# Changes in a nanobody at its interface with restriction endonuclease subunit R

The binder covered an acidic stretch of strand and loop near the N terminus of the target chain, which comes from restriction endonuclease subunit R of the FCB group and may represent one domain. All structures and outcomes described here are a model's predictions, plausible but untested by experiment.

Target sequence: MKRLNLPAYDFDIGSDDDGNTVIYDDIRRKYIRLTPEEWVRQHLVRYLIHDRGFPAAYTVVESGFQYAGTPVRADIIMHNRTGQPIMLVECKAPEISIKEVVFEQLSRYNTVIDARYLLASNGRVHYCCEHEASGGYAFLPEVPVFEKED

Starting nanobody: DVQLVESGGGLVQPGGSLRLSCAASGRTLSDYVVGWFRQAPGKEREFVVAIRSSGSPNDAVSLEGRFTISRDNAKNTVYLQINSLRPEDTAVYYCASQEDSKIVSLIRTSKYDYWGQGTLVTVSS

Predicted starting complex, target first:
């Protein structure tokens, strides 16, 4: 798999009975087919939990999530310790450029979710925005560290 | 049960190629997943490539394209082909086997029940 601009982690990589390479997902507790985007997703989950301190509890990865009857298609949703969503994440394969339309999509989902942060990443470049009380978004210089007051 | 003996290691030049063999006795390898691992001095044993039991060529999993694995069930032997050798490839190479299943973890050393003694590959600088 391609090198990312994220720490290395100890993953469980294997094979299924169709000959596909698979990776064990600790959140979904099953082996998932390993694609370039999945490689990024698995790294970002580990990064947010272990290097940025986001709580692992309540983490949602690539599910058919419904929020107030509205489908949400964010790749990862991080939550605070009381189970409120605080970050929506969109993952792309490393060769895919992160374009502004990704943030338009995330902000649209965020009108329902009301998370504090939006993160878009291809594993090499990471863009993170914070939702401001005034209703806009401001870029952050880096992916934030989780603080219990948040 | 299964005894594994690696061979084919030695001193090679950068850019060269080498084929390692893993011969088994006691039981046939046709029912086993076979993996190749390597351990450079001062480093942990790391995964190189694996092949599932008696499958088609697409049953092989490698995290790097310079390494290919093949199986000859008639000789009860698995081969590791290493191309475009680099000094970083210098290590003791081990073959190992585990029972096959519908989904198998390939890179975890703790999943492999049988290990050979290893064969040394040295790539000159």
């Amino acid at each position: 798999m391609k090198r990312l601009n994220l720490p290395a982690y100890d993953f469980d990589i294997g094979s299924d009975d169709d000959g596909n390479t698979v990776i064990y997902d600790d959140i979904r507790r099953k082996y998932i087919r390993l694609t370039p985007e999945e490689w990024v997703r698995q790294h970002l989950v580990r990064y947010l939990i272990h290097d940025r301190g986001f709580p692992a509890a309540y983490t949602v990865v690539e599910s058919g999530f419904q929020y107030a009857g509205t489908p949400v298609r964010a790749d990862i949703i991080m939550h605070n310790r009381t189970g409120q969503p605080i970050m929506l994440v969109e993952c792309k394969a490393p060769e895919i450029s992160i374009k502004e339309v990704v943030f338009e999509q995330l902000s649209r989902y965020n009108t329902v979710i009301d998370a504090r942060y939006l993160l878009a990443s291809n594993g090499r470049v990471h863009y993170c925005c914070e939702h401001e009380a005034s209703g806009g978004y401001a870029f952050l210089p880096e992916v934030p560290v989780f603080e219990k007051e948040d | 049960d299964v005894q594994l003996v690696e061979s084919g290691g030695g001193l090679v030049q950068p850019g060269g190629s080498l084929r390692l063999s893993c011969a088994a006795s006691g039981r046939t390898l046709s029912d086993y997943v076979v993996g190749w691992f390597r351990q450079a001095p001062g480093k942990e044993r790391e995964f190189v490539v694996a092949i599932r039991s008696s499958g088609s060529p697409n049953d092989a999993v490698s995290l790097e394209g310079r390494f290919t694995i093949s199986r000859d069930n008639a000789k009860n032997t698995v081969y590791l082909q290493i191309n475009s050798l680099r000094p970083e490839d210098t290590a003791v190479y081990y073959c190992a086997s585990q029972e096959d299943s519908k989904i198998v973890s390939l890179i975890r050393t703790s999943k492999y029940d049988y290990w050979g003694q290893g064969t040394l590959v040295t790539v000159s600088s």

Residues are numbered sequentially along each chain. The binder's CDR3 lay along the target strand, pairing backbone to backbone: K102 with target D17, V104 with target S15, and L106 and I107 with target I13. From CDR2, R52 reached target S15 and D16. Each mutant was compared with the baseline, the best design up to that point.

## 1. V104L

Predicted affinity fell sharply with V104L in CDR3. The valine had shared a backbone hydrogen bond with target S15, whereas the mutant could not be placed reliably on the target. Leucine has the same backbone groups, so its greater length or weaker preference for strand conformations may have been responsible.

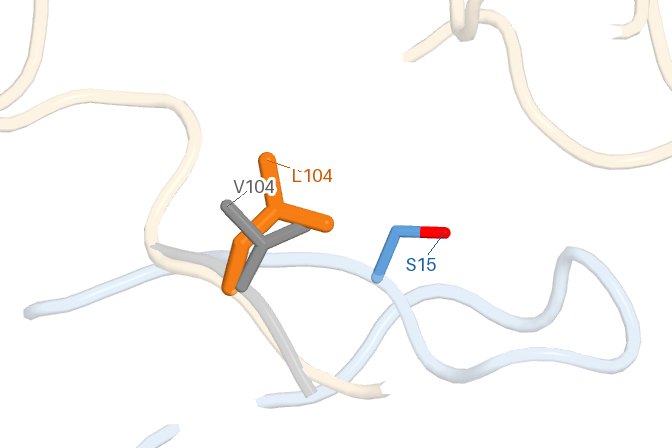
V104L beside target S15, with the old side chain in gray, the new one in orange and the target in blue. In every panel, a dashed line is a polar contact in that particular model; the text follows the consensus of the predictions, so the two can differ.

## 2. I103D

I103D made a far poorer predicted binder. The CDR3 isoleucine had rested against target D16 and Y31, and no clear binding mode remained without it. Aspartate probably both removed nonpolar contact with the tyrosine ring and brought a repelling charge close to target D16.

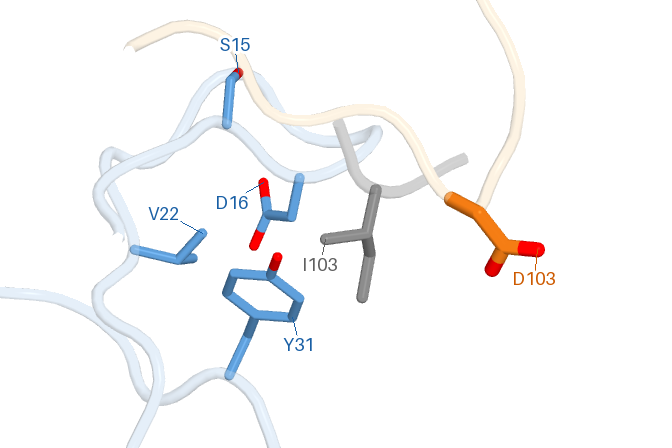
I103D laid onto the baseline pose, with target S15, D16, V22 and Y31.

## 3. V104I/R108L

Together, the CDR3 changes V104I/R108L lowered predicted affinity greatly. Binder V104 had paired with target S15 and binder R108 had lain against target D12, but the mutant's position was uncertain. Added bulk at 104 or lost positive charge at 108 could have contributed, and their effects could not be separated.

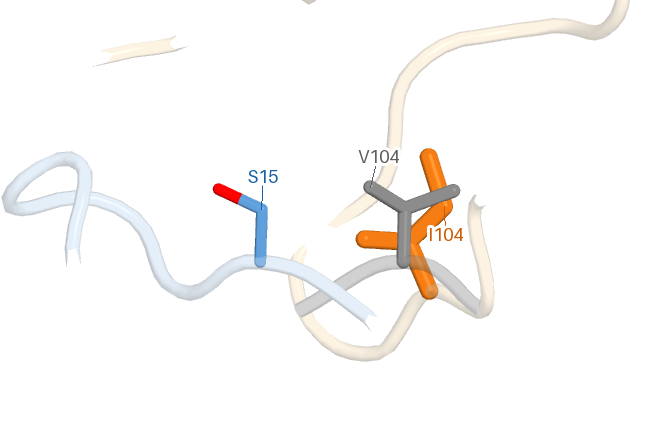
V104I superimposed on the baseline pose, beside target S15.

## 4. I103T

With I103T, predicted affinity dropped steeply. The contacts with target D16 and Y31 gave way to a poorly defined complex. Threonine is beta-branched like isoleucine but smaller and polar, which suggested that branching alone did not satisfy this site.

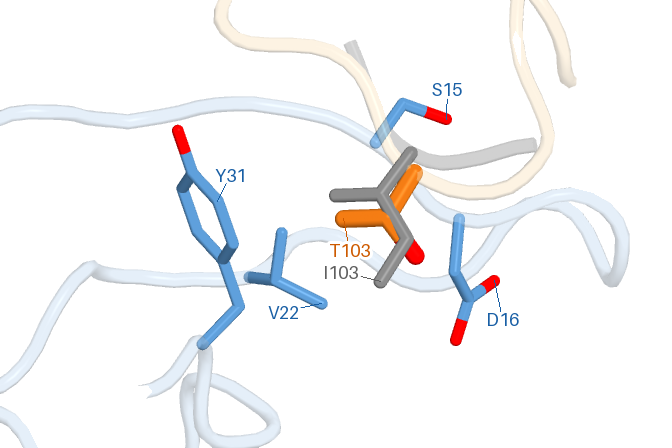
I103T with target S15, D16, V22 and Y31.

## 5. N58D/K102R

N58D/K102R left predicted affinity essentially unchanged and was not retained. In CDR3, R102 kept the lysine's backbone hydrogen bond and packing with target D17 and added a salt bridge to it. In CDR2, N58 had only grazed target G19, and D58 made no lasting contact. The salt bridge may have been worth little, or it may have been offset by the new negative charge near an acidic surface.

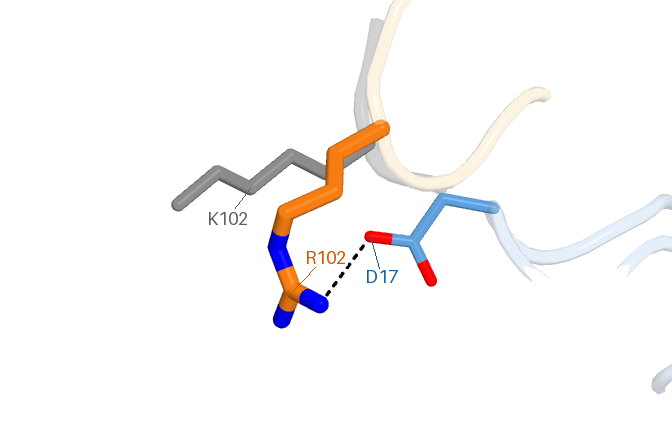
K102R beside target D17.

## 6. R108G

The R108G mutant was a poorer predicted binder. It lacked the side chain that had leaned on target D12, and the model found no dependable placement for it. Losing a positive charge beside an aspartate was one plausible cause, and a more flexible CDR3 was another.

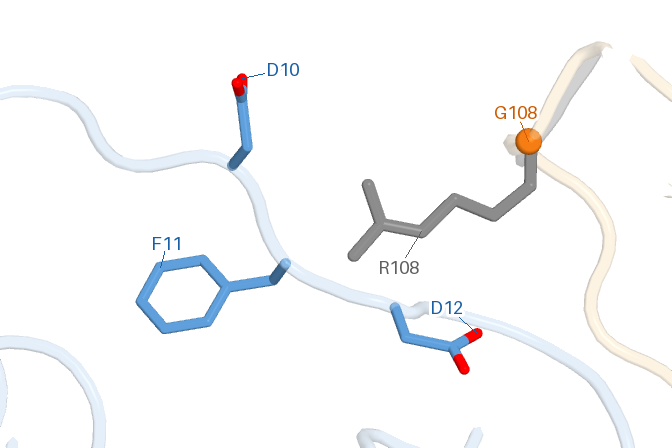
R108G with target D10, F11 and D12.

## 7. I103V

A large fall in predicted affinity followed I103V. Valine is nonpolar and only a methylene group smaller than isoleucine, yet the binder no longer settled into a defined orientation. Taken with the aspartate and threonine results, this suggested that packing against target D16 and Y31 needed the full reach of isoleucine.

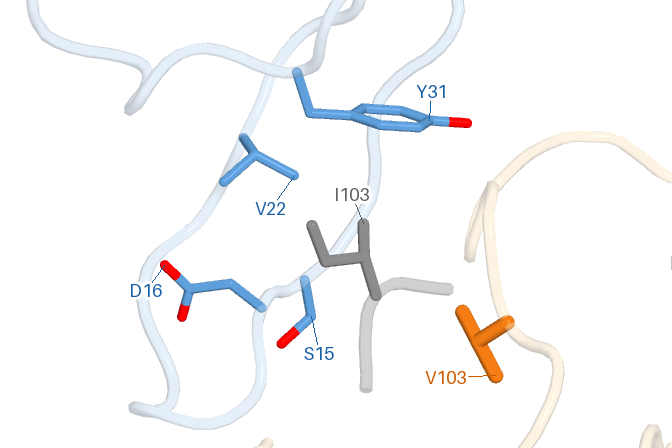
I103V overlaid on the baseline pose, with target S15, D16, V22 and Y31.

## 8. S105A/R108Y

S105A/R108Y gave a much poorer predicted binder. Both original CDR3 residues had engaged target D12, serine through a hydrogen bond and arginine through packing. The mutant's contacts could not be assigned with confidence. Removing a hydroxyl and a positive charge together may have left the aspartate without suitable partners, though neither change was isolated.

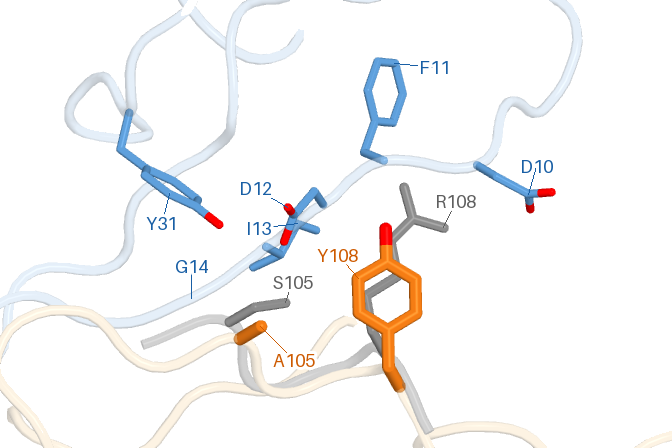
S105A/R108Y with target D10, F11, D12, I13, G14 and Y31.

## 9. L106I

Predicted affinity rose with L106I, and this mutant replaced the starting design as the baseline. Like leucine, the CDR3 isoleucine paired with the backbone of target I13 and lay against target G14. Elsewhere, binder N58 gained a hydrogen bond to target T21, and binder R108 gained another to the backbone of target D10. Beta branching may have steadied the extended conformation of CDR3, since the contacts at 106 itself did not explain the gain.

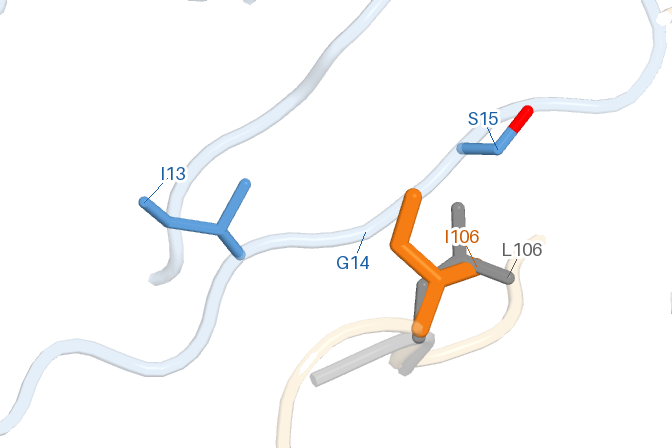
L106I with target I13, G14 and S15.

## 10. S56H

S56H in CDR2 produced a better predicted binder and was carried forward with L106I. Serine had made no consistent contact, while histidine rested against target D18 and G19. Binder N58 also gained a hydrogen bond to the backbone of target G19, and framework V61 met target W39. The larger side chain probably helped by spanning a gap to the target loop.

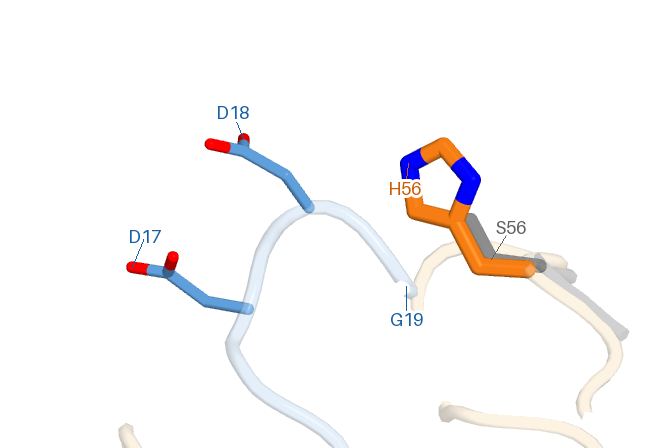
S56H with target D17, D18 and G19.

## 11. R52Y

R52Y sent predicted affinity far below that of the baseline. The CDR2 arginine had formed hydrogen bonds with target S15 and with the backbone at target S15 and D16. With tyrosine, no convincing arrangement of the complex emerged. A rigid, neutral ring presumably could not replace a flexible, charged hydrogen-bond donor.

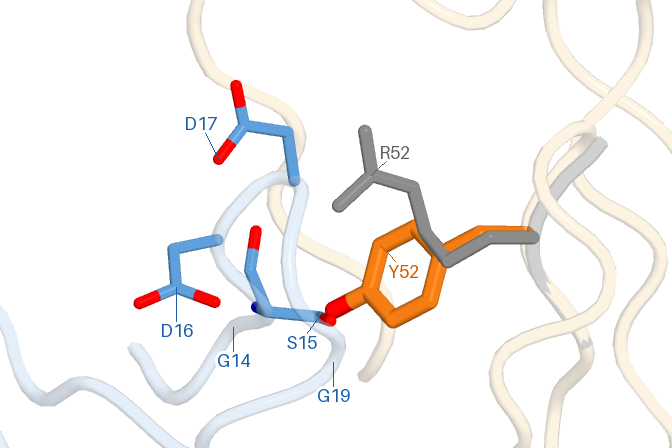
R52Y laid onto the baseline pose, with target G14, S15, D16, D17 and G19.

## 12. S105N

The binder carrying S105N was predicted to bind far more weakly. Serine had formed a hydrogen bond with target D12, and the mutant's placement was unresolved. Asparagine can also donate hydrogen bonds, so size or geometry seemed to matter beyond polarity.

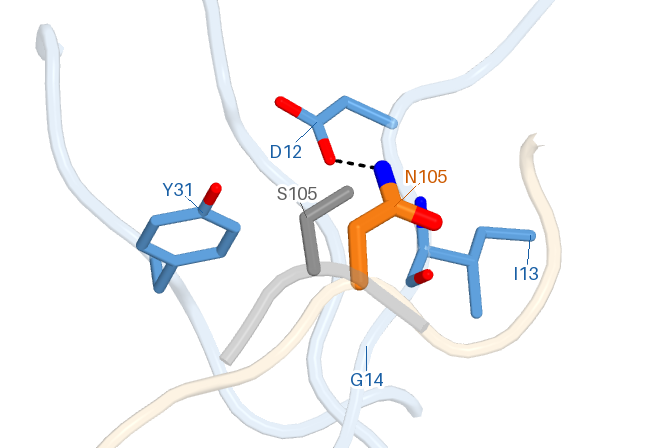
S105N with target D12, I13, G14 and Y31.

## 13. S105L

S105L also caused a steep fall in predicted affinity. Leucine lay against target Y31 and gave up the hydrogen bond to target D12, while binder R108 traded its packing against that aspartate for a salt bridge. The new contacts apparently did not compensate for losing a small polar side chain at this spot.

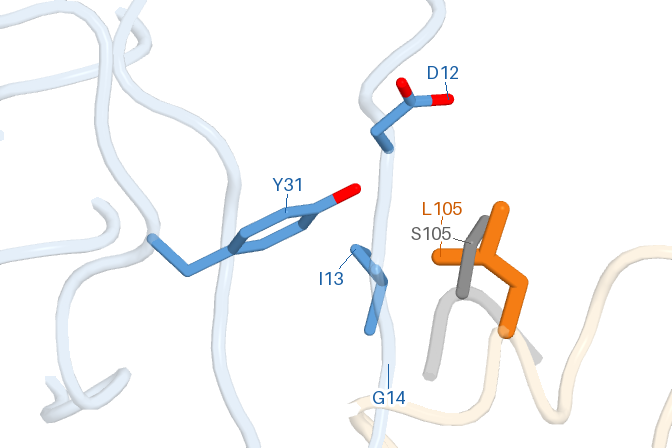
S105L with target D12, I13, G14 and Y31.

## 14. S53R/I107S

S53R/I107S raised predicted affinity, and both changes joined the baseline. In CDR3, S107 preserved the backbone pairing and packing with target I13 and added hydrogen bonds to the backbone of target F11 and I13. Position 53 in CDR2 had no stable target contact before or after.

Other CDR2 contacts shifted. Binder H56 exchanged its packing against target D18 and G19 for a hydrogen bond to the backbone of target D17. Binder R52 and P57 settled against target S15 and D18, respectively, and binder N58 lost its bond to the backbone of target G19. The serine hydroxyl offered the most direct explanation, but R53 could have added long-range attraction to the acidic surface, and neither change was tested alone.

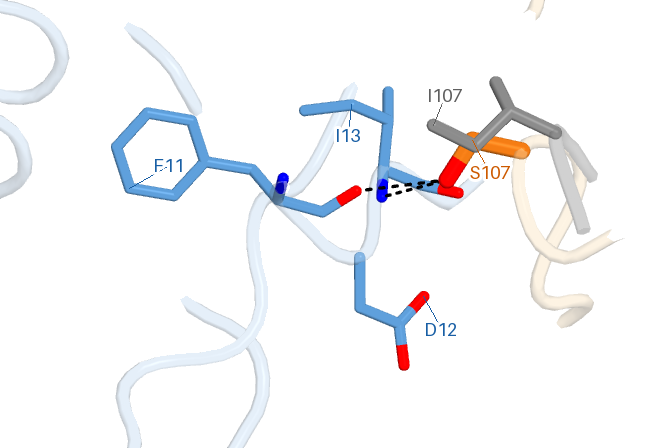
I107S with target F11, D12 and I13.

## 15. H56N/S105R

Predicted affinity fell with H56N/S105R. Binder N56 lost the histidine's hold on the backbone of target D17, and binder P57 came away from target D18. Binder R105 replaced the serine's hydrogen bond to target D12 with a salt bridge and formed a hydrogen bond with target Y31. Binder R108 moved its salt bridge from target D12 to D10 and bonded to the backbone of target F11, while binder R52 gained a salt bridge with target D17. The added charge pairing did not yield a net gain, and either change could have caused the loss.

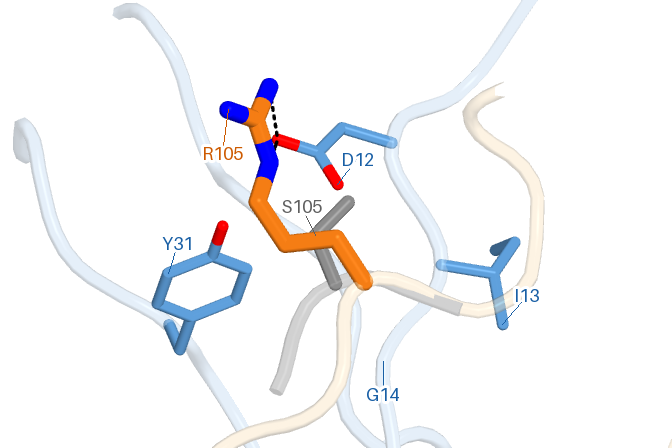
S105R with target D12, I13, G14 and Y31.

## 16. R52I

R52I resulted in a poorer predicted binder. Isoleucine still touched target S15 but could not make the arginine's hydrogen bonds to target S15 and D16. Binder V104 gained packing against target S15, while binder N58 lost contact with target G19 and its bond to the backbone of target D18. As with tyrosine, the loss of arginine's polar contacts was the likely cause.

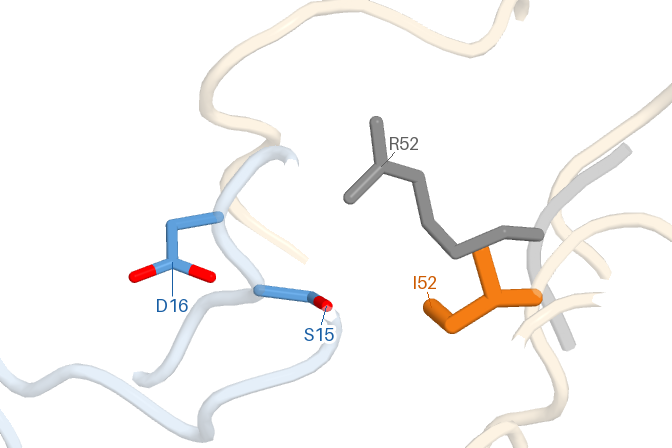
R52I with target S15 and D16.

## Final design and interface preferences

The best design was mutant 14, which carried S53R/S56H/L106I/I107S and was a far better predicted binder than the starting nanobody.

Final sequence: DVQLVESGGGLVQPGGSLRLSCAASGRTLSDYVVGWFRQAPGKEREFVVAIRRSGHPNDAVSLEGRFTISRDNAKNTVYLQINSLRPEDTAVYYCASQEDSKIVSISRTSKYDYWGQGTLVTVSS

Its modelled interface was well defined and extended into the framework. Binder V61 lay against target T21, and binder L63 paired with the backbone of target M1 while touching target I13. Binder R86 sat near target R3, a possible repulsion that was not tested.

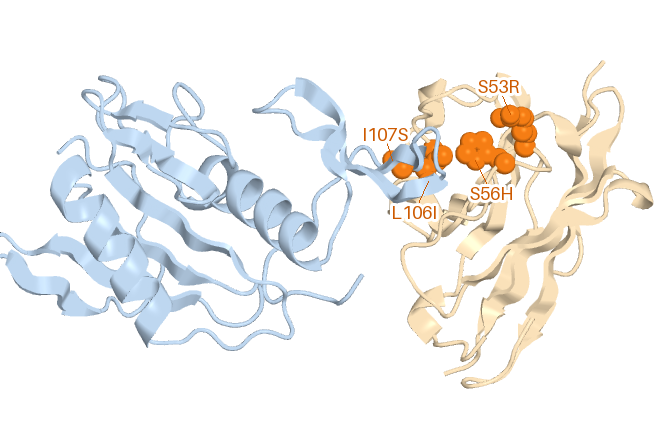
The whole final complex, with the target in pale blue, the binder in pale orange and side chains that differ from the start as orange spheres.

Against this target, the predictions favored a CDR3 whose backbone paired with target I13, S15 and D17. Along it they preferred isoleucine at 103 against target D16 and Y31, compact valine at 104 and beta-branched isoleucine at 106. Target D12 was best served by a small hydroxyl at binder position 105 and arginine at 108. Serine at 107, introduced with R53, bonded to the target backbone, and position 102 appeared to accept lysine or arginine. In CDR2, the predictions favored arginine at 52 for its hydrogen bonds and histidine at 56 to reach the acidic loop. They argued against shortening 103, enlarging 104 or 105, or replacing R52 or R108 with neutral residues, and an added salt bridge was no assurance of higher predicted affinity.